Biochemist: The target is a DsbA family protein from the Rhizobium/Agrobacterium group.

Target sequence: MTVIEYASMTCGHCANFHINIWPTLKKEFVDTGKVRFIIREFPFDPRSTAAFMLARCVGDDKWYATVDLMFRSQSTWARASDGKQGFLSALSMTGLDEKQLEACLADQALLDNVNKIAATGRELGVTSTPTFFINGNKYEGVIPVDEFRSIVEPLLKEAGK

Starting minibinder: MFKIKLDLLTKEERKFLIDFRIGGPPFPPIPEKDLSPEDRKMRKKTIKRFKKYIKNNPKKVKKLIKKLPPEVRKNFKKDIKIILKS

Every structure and outcome here is computed, and no binding has been measured.

The first step changes the binder's isoleucine 22 to valine and phenylalanine 27 to tyrosine. What do the original residues touch?

Structural biologist: Ile22 makes a backbone hydrogen bond with the target's Arg47 and nestles among Arg47, Gly83, Lys84, Phe87 and Leu105. Phe27 rests on the target's Pro46. With both changes, predicted binding is much weaker. Tyr27 still meets Pro46, but Val22 loses Gly83, Lys84 and Leu105. An underfilled pocket is plausible, though either change could contribute.

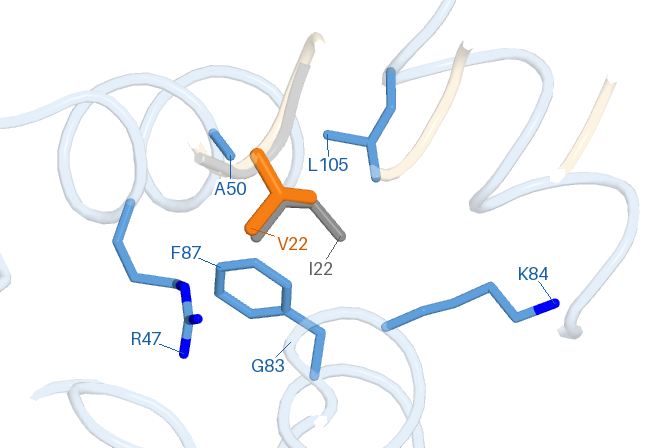
Isoleucine 22 to valine near the target's Arg47, Phe87 and Leu105, with the old side chain gray, the new orange and target residues blue. Here and below, any dashes link polar atoms that lie close in one sampled model; the text counts only contacts that most of the models share.

Biochemist: What about methionine 1 to lysine with phenylalanine 20 to tryptophan?

Structural biologist: Neither original residue touches the target consistently. The variant ranks higher and becomes the best design so far. The replacements make no lasting contact either, so the interface offers no explanation.

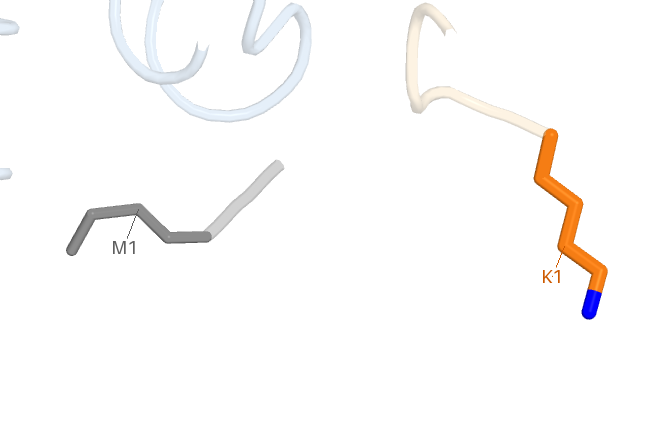
Methionine 1 to lysine, with no target residue nearby.

Biochemist: And proline 28 to isoleucine?

Structural biologist: This loop proline lies against the target's Pro43, Phe44 and Asp45. Predicted affinity is far lower. Ile28 meets the target's Ala118 and Arg122 instead, and the binder's Pro26 and Ile30 each lose a contact. Proline's rigid ring probably holds the loop in shape.

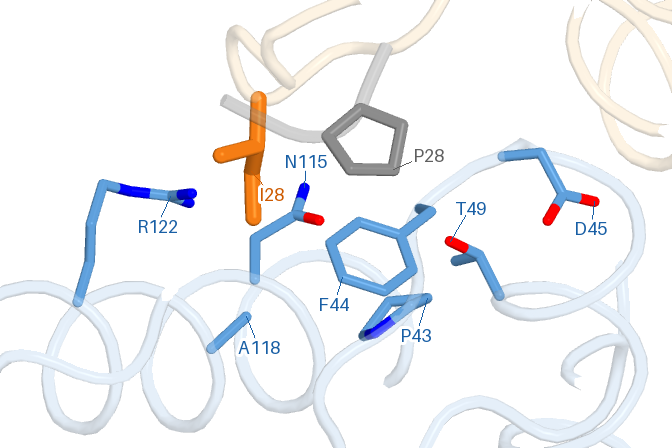
Proline 28 to isoleucine, with the target's Phe44, Ala118 and Arg122.

Biochemist: Suppose we change isoleucine 22 to tyrosine, glutamate 38 to tryptophan and asparagine 75 to tyrosine?

Structural biologist: Ile22 fills its pocket, Glu38 has no regular partner, and Asn75 grazes the target's Gln108. This design ranks far lower, and no reliable complex emerges. Tyrosine may be too bulky for the pocket, but the changes cannot be separated.

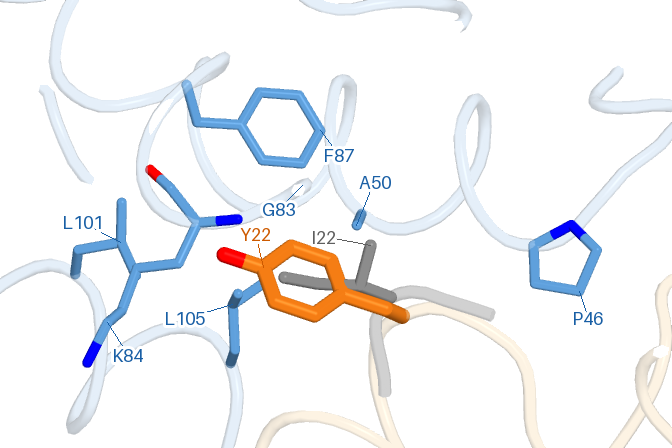
Isoleucine 22 to tyrosine, beside the target's Phe87 and Leu105.

Biochemist: How does aspartate 39 to arginine fare?

Structural biologist: Asp39, in the third helix, sits near the target's Asp45, another negative charge. Predicted binding is stronger, so this is now the best design so far. Arg39 leans on the target's Phe44, while the binder's Pro29 gains contacts with Asn115, Ala118 and Ala119. Reversing the charge likely relieves repulsion.

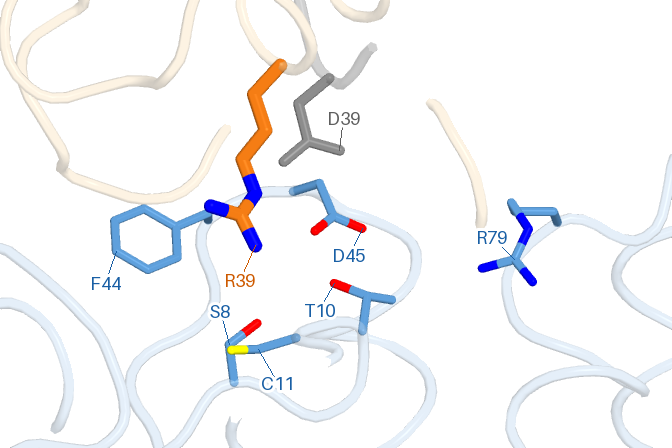
Aspartate 39 to arginine, near the target's Phe44 and Asp45.

Biochemist: Then aspartate 7 to asparagine, with arginine 39 to aspartate?

Structural biologist: Asp7 has no stable contact here, and Arg39 lies on the target's Phe44. The result is expected to be a weaker binder. Asn7 finds no partner, and Asp39 again faces the target's Asp45. Renewed repulsion would fit the previous step, although Asn7 may contribute.

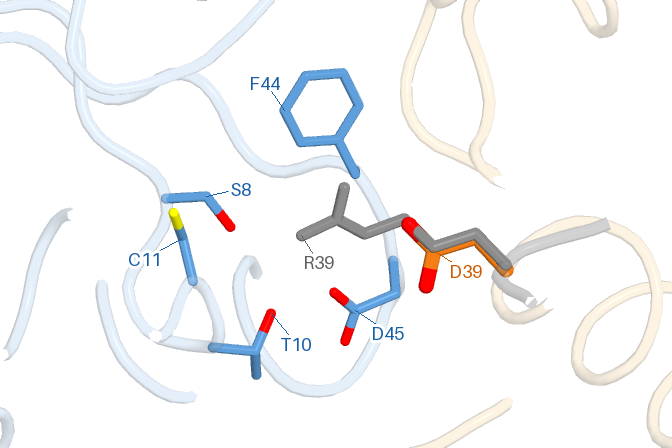
Arginine 39 to aspartate, near the target's Phe44 and Asp45.

Biochemist: What happens with leucine 6 to valine, arginine 21 to asparagine and proline 31 to arginine?

Structural biologist: Leu6 covers the target's Glu102, Ala103 and Ala106, and Pro31 meets its Arg122. Arg21 lies along the target's Leu105 and Leu111, hydrogen bonding to the Leu105 backbone and to Gln108. Predicted affinity is much lower, and the binder's placement becomes uncertain. Asparagine may lack arginine's reach, though all three changes are suspects.

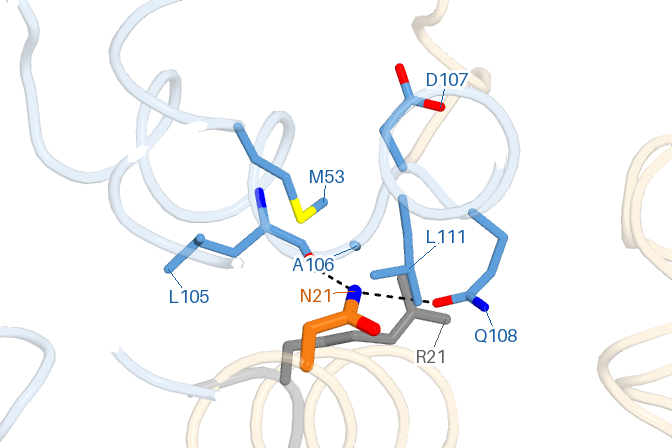
Arginine 21 to asparagine, beside the target's Leu105, Gln108 and Leu111.

Biochemist: And isoleucine 22 to asparagine alone?

Structural biologist: Ile22 occupies the pocket by the target's Phe87 and Leu105. The variant ranks much lower, with no trustworthy binding arrangement. Burying a polar amide against those nonpolar side chains is probably costly.

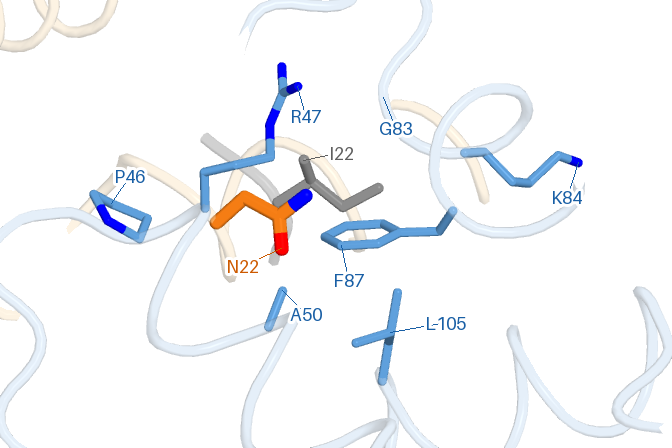
Isoleucine 22 to asparagine, overlaid on the earlier complex near the target's Phe87 and Leu105.

Biochemist: What does leucine 6 to valine do by itself?

Structural biologist: Leu6 reaches from the first helix to the target's Glu102, Ala103 and Ala106. Predicted binding is weaker. Val6 keeps only Glu102, although the binder's Asp7 gains a salt bridge to Lys99. Valine seems too short to cover the alanines.

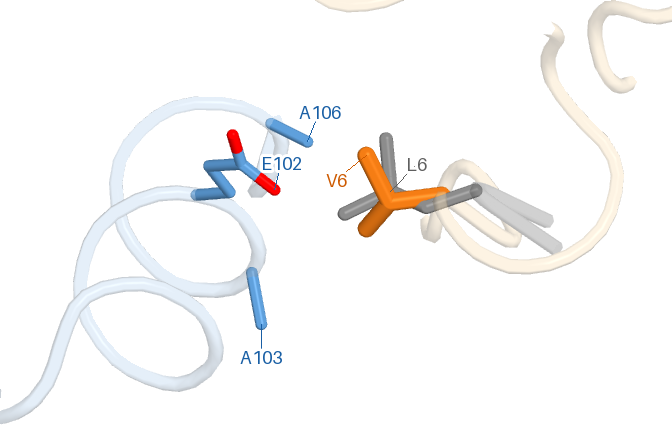
Leucine 6 to valine, facing the target's Glu102, Ala103 and Ala106.

Biochemist: How about arginine 21 to leucine with valine 72 to glutamine?

Structural biologist: Both original residues contact the target's Gln108, and Arg21 also binds the Leu105 backbone. This should be a far weaker binder according to the prediction, which cannot place it with confidence. A leucine side chain cannot supply arginine's hydrogen bonds, which may matter, but Gln72 could share the blame.

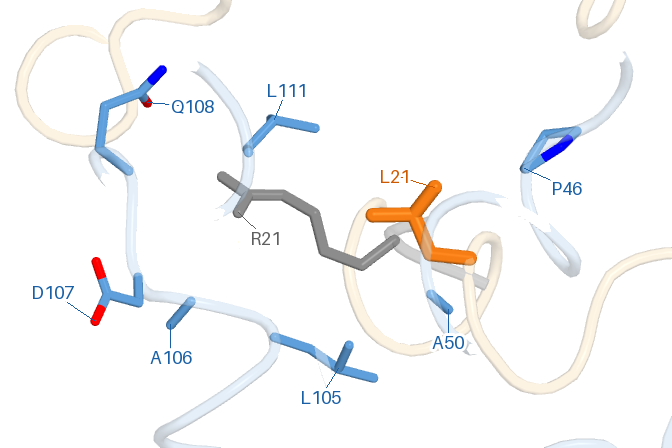
Arginine 21 to leucine, near the target's Leu105 and Gln108.

Biochemist: Next comes phenylalanine 2 to leucine, glycine 23 to isoleucine and aspartate 34 to valine.

Structural biologist: Phe2 rests against the target's Gln108. Gly23 brushes its Pro46, and Asp34 skims its Phe44, Arg122 and Thr127. The combination ranks far lower and yields no dependable complex. A branched side chain might crowd the space at glycine, but that is a guess.

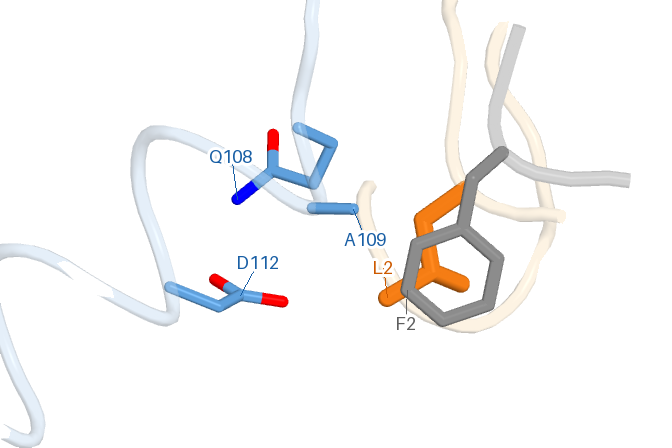
Phenylalanine 2 to leucine, near the target's Gln108, Ala109 and Asp112.

Biochemist: What about isoleucine 22 to glutamate?

Structural biologist: Ile22 is tucked between the target's Arg47, Lys84, Phe87 and Leu105. Predicted affinity is far lower, and the docking is unresolved. Despite the positive residues nearby, the pocket apparently wants a hydrocarbon side chain, as asparagine also suggests.

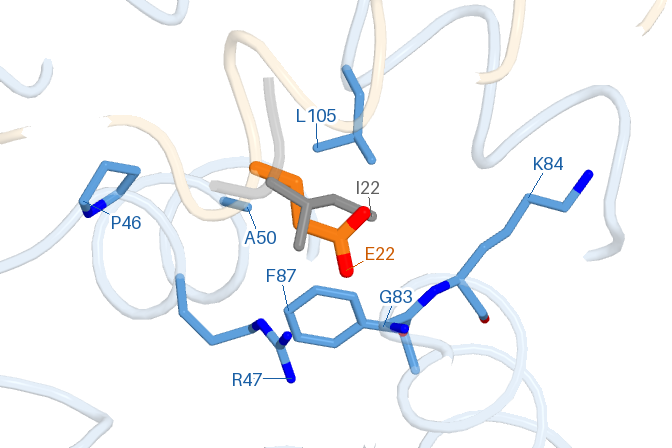
Isoleucine 22 to glutamate, overlaid on the earlier complex near the target's Arg47, Lys84 and Phe87.

Biochemist: And glycine 23 to threonine, phenylalanine 27 to methionine and proline 31 to alanine?

Structural biologist: The target's Pro46 touches Gly23 lightly and Phe27 more fully, while its Arg122 meets Pro31. Together, the changes make predicted binding much weaker. Thr23 grazes the target's Pro46 and Arg47, Met27 contacts Asp45 and Pro46, and Ala31 loses Arg122. The loop may be less well shaped, but no single cause stands out.

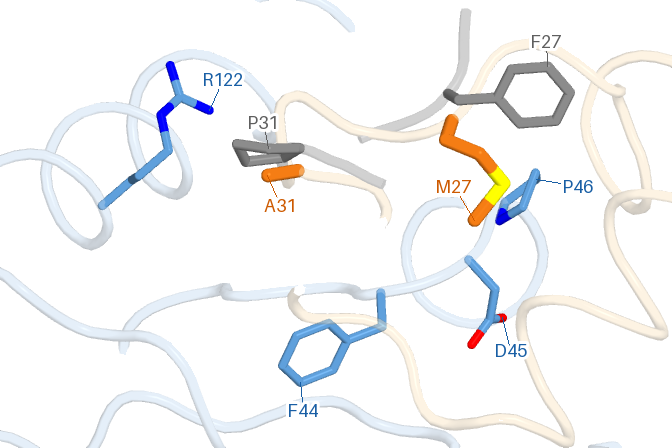
Phenylalanine 27 to methionine and proline 31 to alanine, with the target's Pro46 and Arg122.

Biochemist: Take phenylalanine 2 to isoleucine, isoleucine 4 to glutamine and leucine 17 to phenylalanine.

Structural biologist: Phe2 contacts the target's Gln108, Ile4 sits on its Ala106, and Leu17 only just reaches that alanine. Predicted affinity is higher, making this the best design so far. Gln4 loses contact, but Ile2 settles on the target's Ala103, Ala106 and Asp107, and Phe17 on Ala106. The binder's Arg21 adds a hydrogen bond to the Ala106 backbone, and Asp7 pairs with Lys99. Closer packing around Ala106 may explain the joint gain.

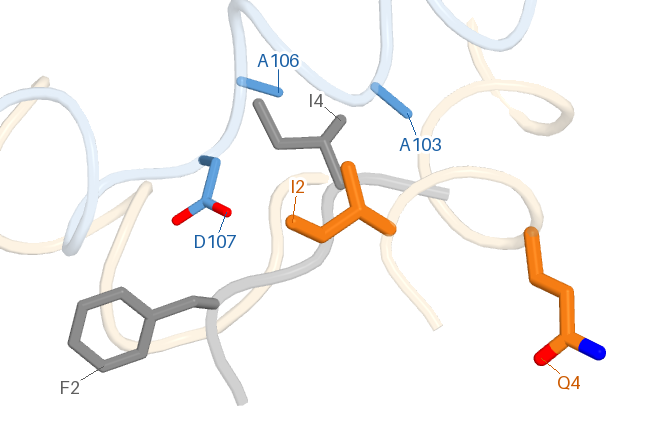
Phenylalanine 2 to isoleucine and isoleucine 4 to glutamine, by the target's Ala103, Ala106 and Asp107.

Biochemist: What of proline 29 to phenylalanine with proline 31 to alanine?

Structural biologist: Pro29 lies against the target's Asn115, Ala118 and Ala119, and Pro31 against its Arg122. The variant ranks lower. Phe29 trades those partners for Arg122, and Ala31 has none. Removing both prolines probably loosens the loop's fit.

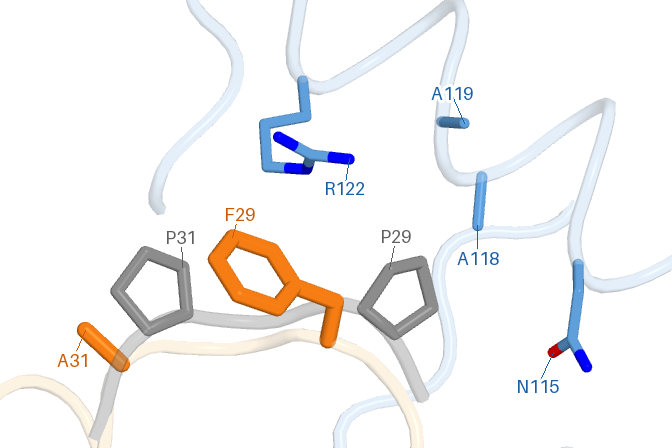
Proline 29 to phenylalanine and proline 31 to alanine, near the target's Asn115, Ala118 and Arg122.

Biochemist: And isoleucine 30 to phenylalanine?

Structural biologist: Ile30 contacts the target's Phe42 and Phe44. Weaker binding is predicted. Phe30 keeps Phe44 but swaps Phe42 for Arg122, and the binder's Arg39 loses a salt bridge it has been making with Asp45. The larger ring may displace its neighbors.

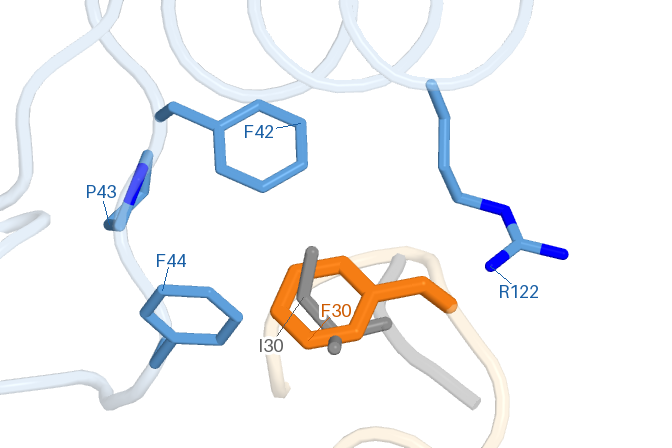
Isoleucine 30 to phenylalanine, among the target's Phe42, Phe44 and Arg122.

Biochemist: What about phenylalanine 17 to leucine?

Structural biologist: Phe17 covers the target's Ala106. With leucine, predicted affinity is lower. Leu17 hardly reaches the alanine, and the binder's Ile2 loses Asp107. This isolated reversal suggests that the ring contributes to the earlier gain by filling a gap.

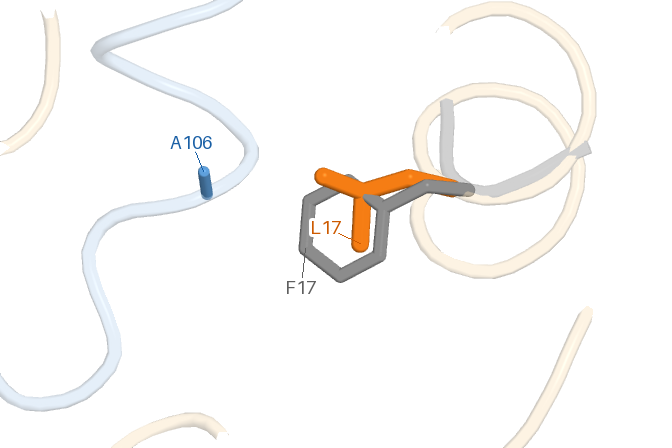
Phenylalanine 17 to leucine, opposite the target's Ala106.

Biochemist: Which design is best overall?

Structural biologist: The one carrying Lys1, Ile2, Gln4, Phe17, Trp20 and Arg39, which ranks far higher than the start.

Final sequence: KIKQKLDLLTKEERKFFIDWRIGGPPFPPIPEKDLSPERRKMRKKTIKRFKKYIKNNPKKVKKLIKKLPPEVRKNFKKDIKIILKS

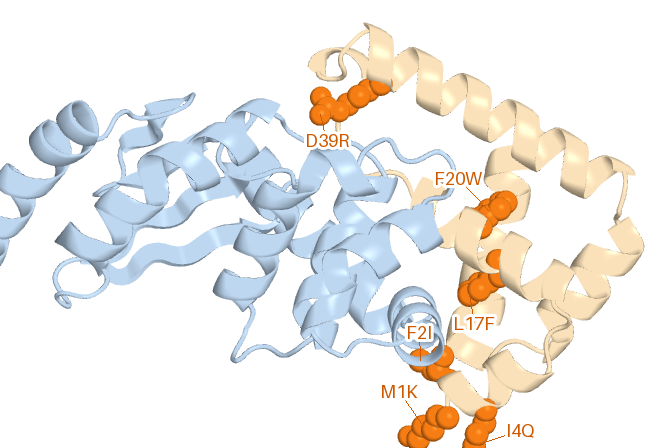
The final complex, with the target pale blue, the binder pale orange and changed side chains as orange spheres.

Biochemist: So what does this target want from a binder?

Structural biologist: The predictions favor isoleucine at binder position 22, in the pocket by the target's Phe87 and Leu105, and nonpolar cover over its Ala103 and Ala106, notably from Leu6 and Phe17. They favor a proline-rich binder loop, with Pro28 and Ile30 against the target's Phe44, and arginine at position 39 near its Asp45. The binder's Arg21, with its long reach and hydrogen bonds, looks worth keeping, though it is never changed alone. They disfavor polar or charged residues at 22, shorter side chains at 6 and 17, a bulky ring at 30, loss of the proline at 28, and a negative charge facing the target's Asp45.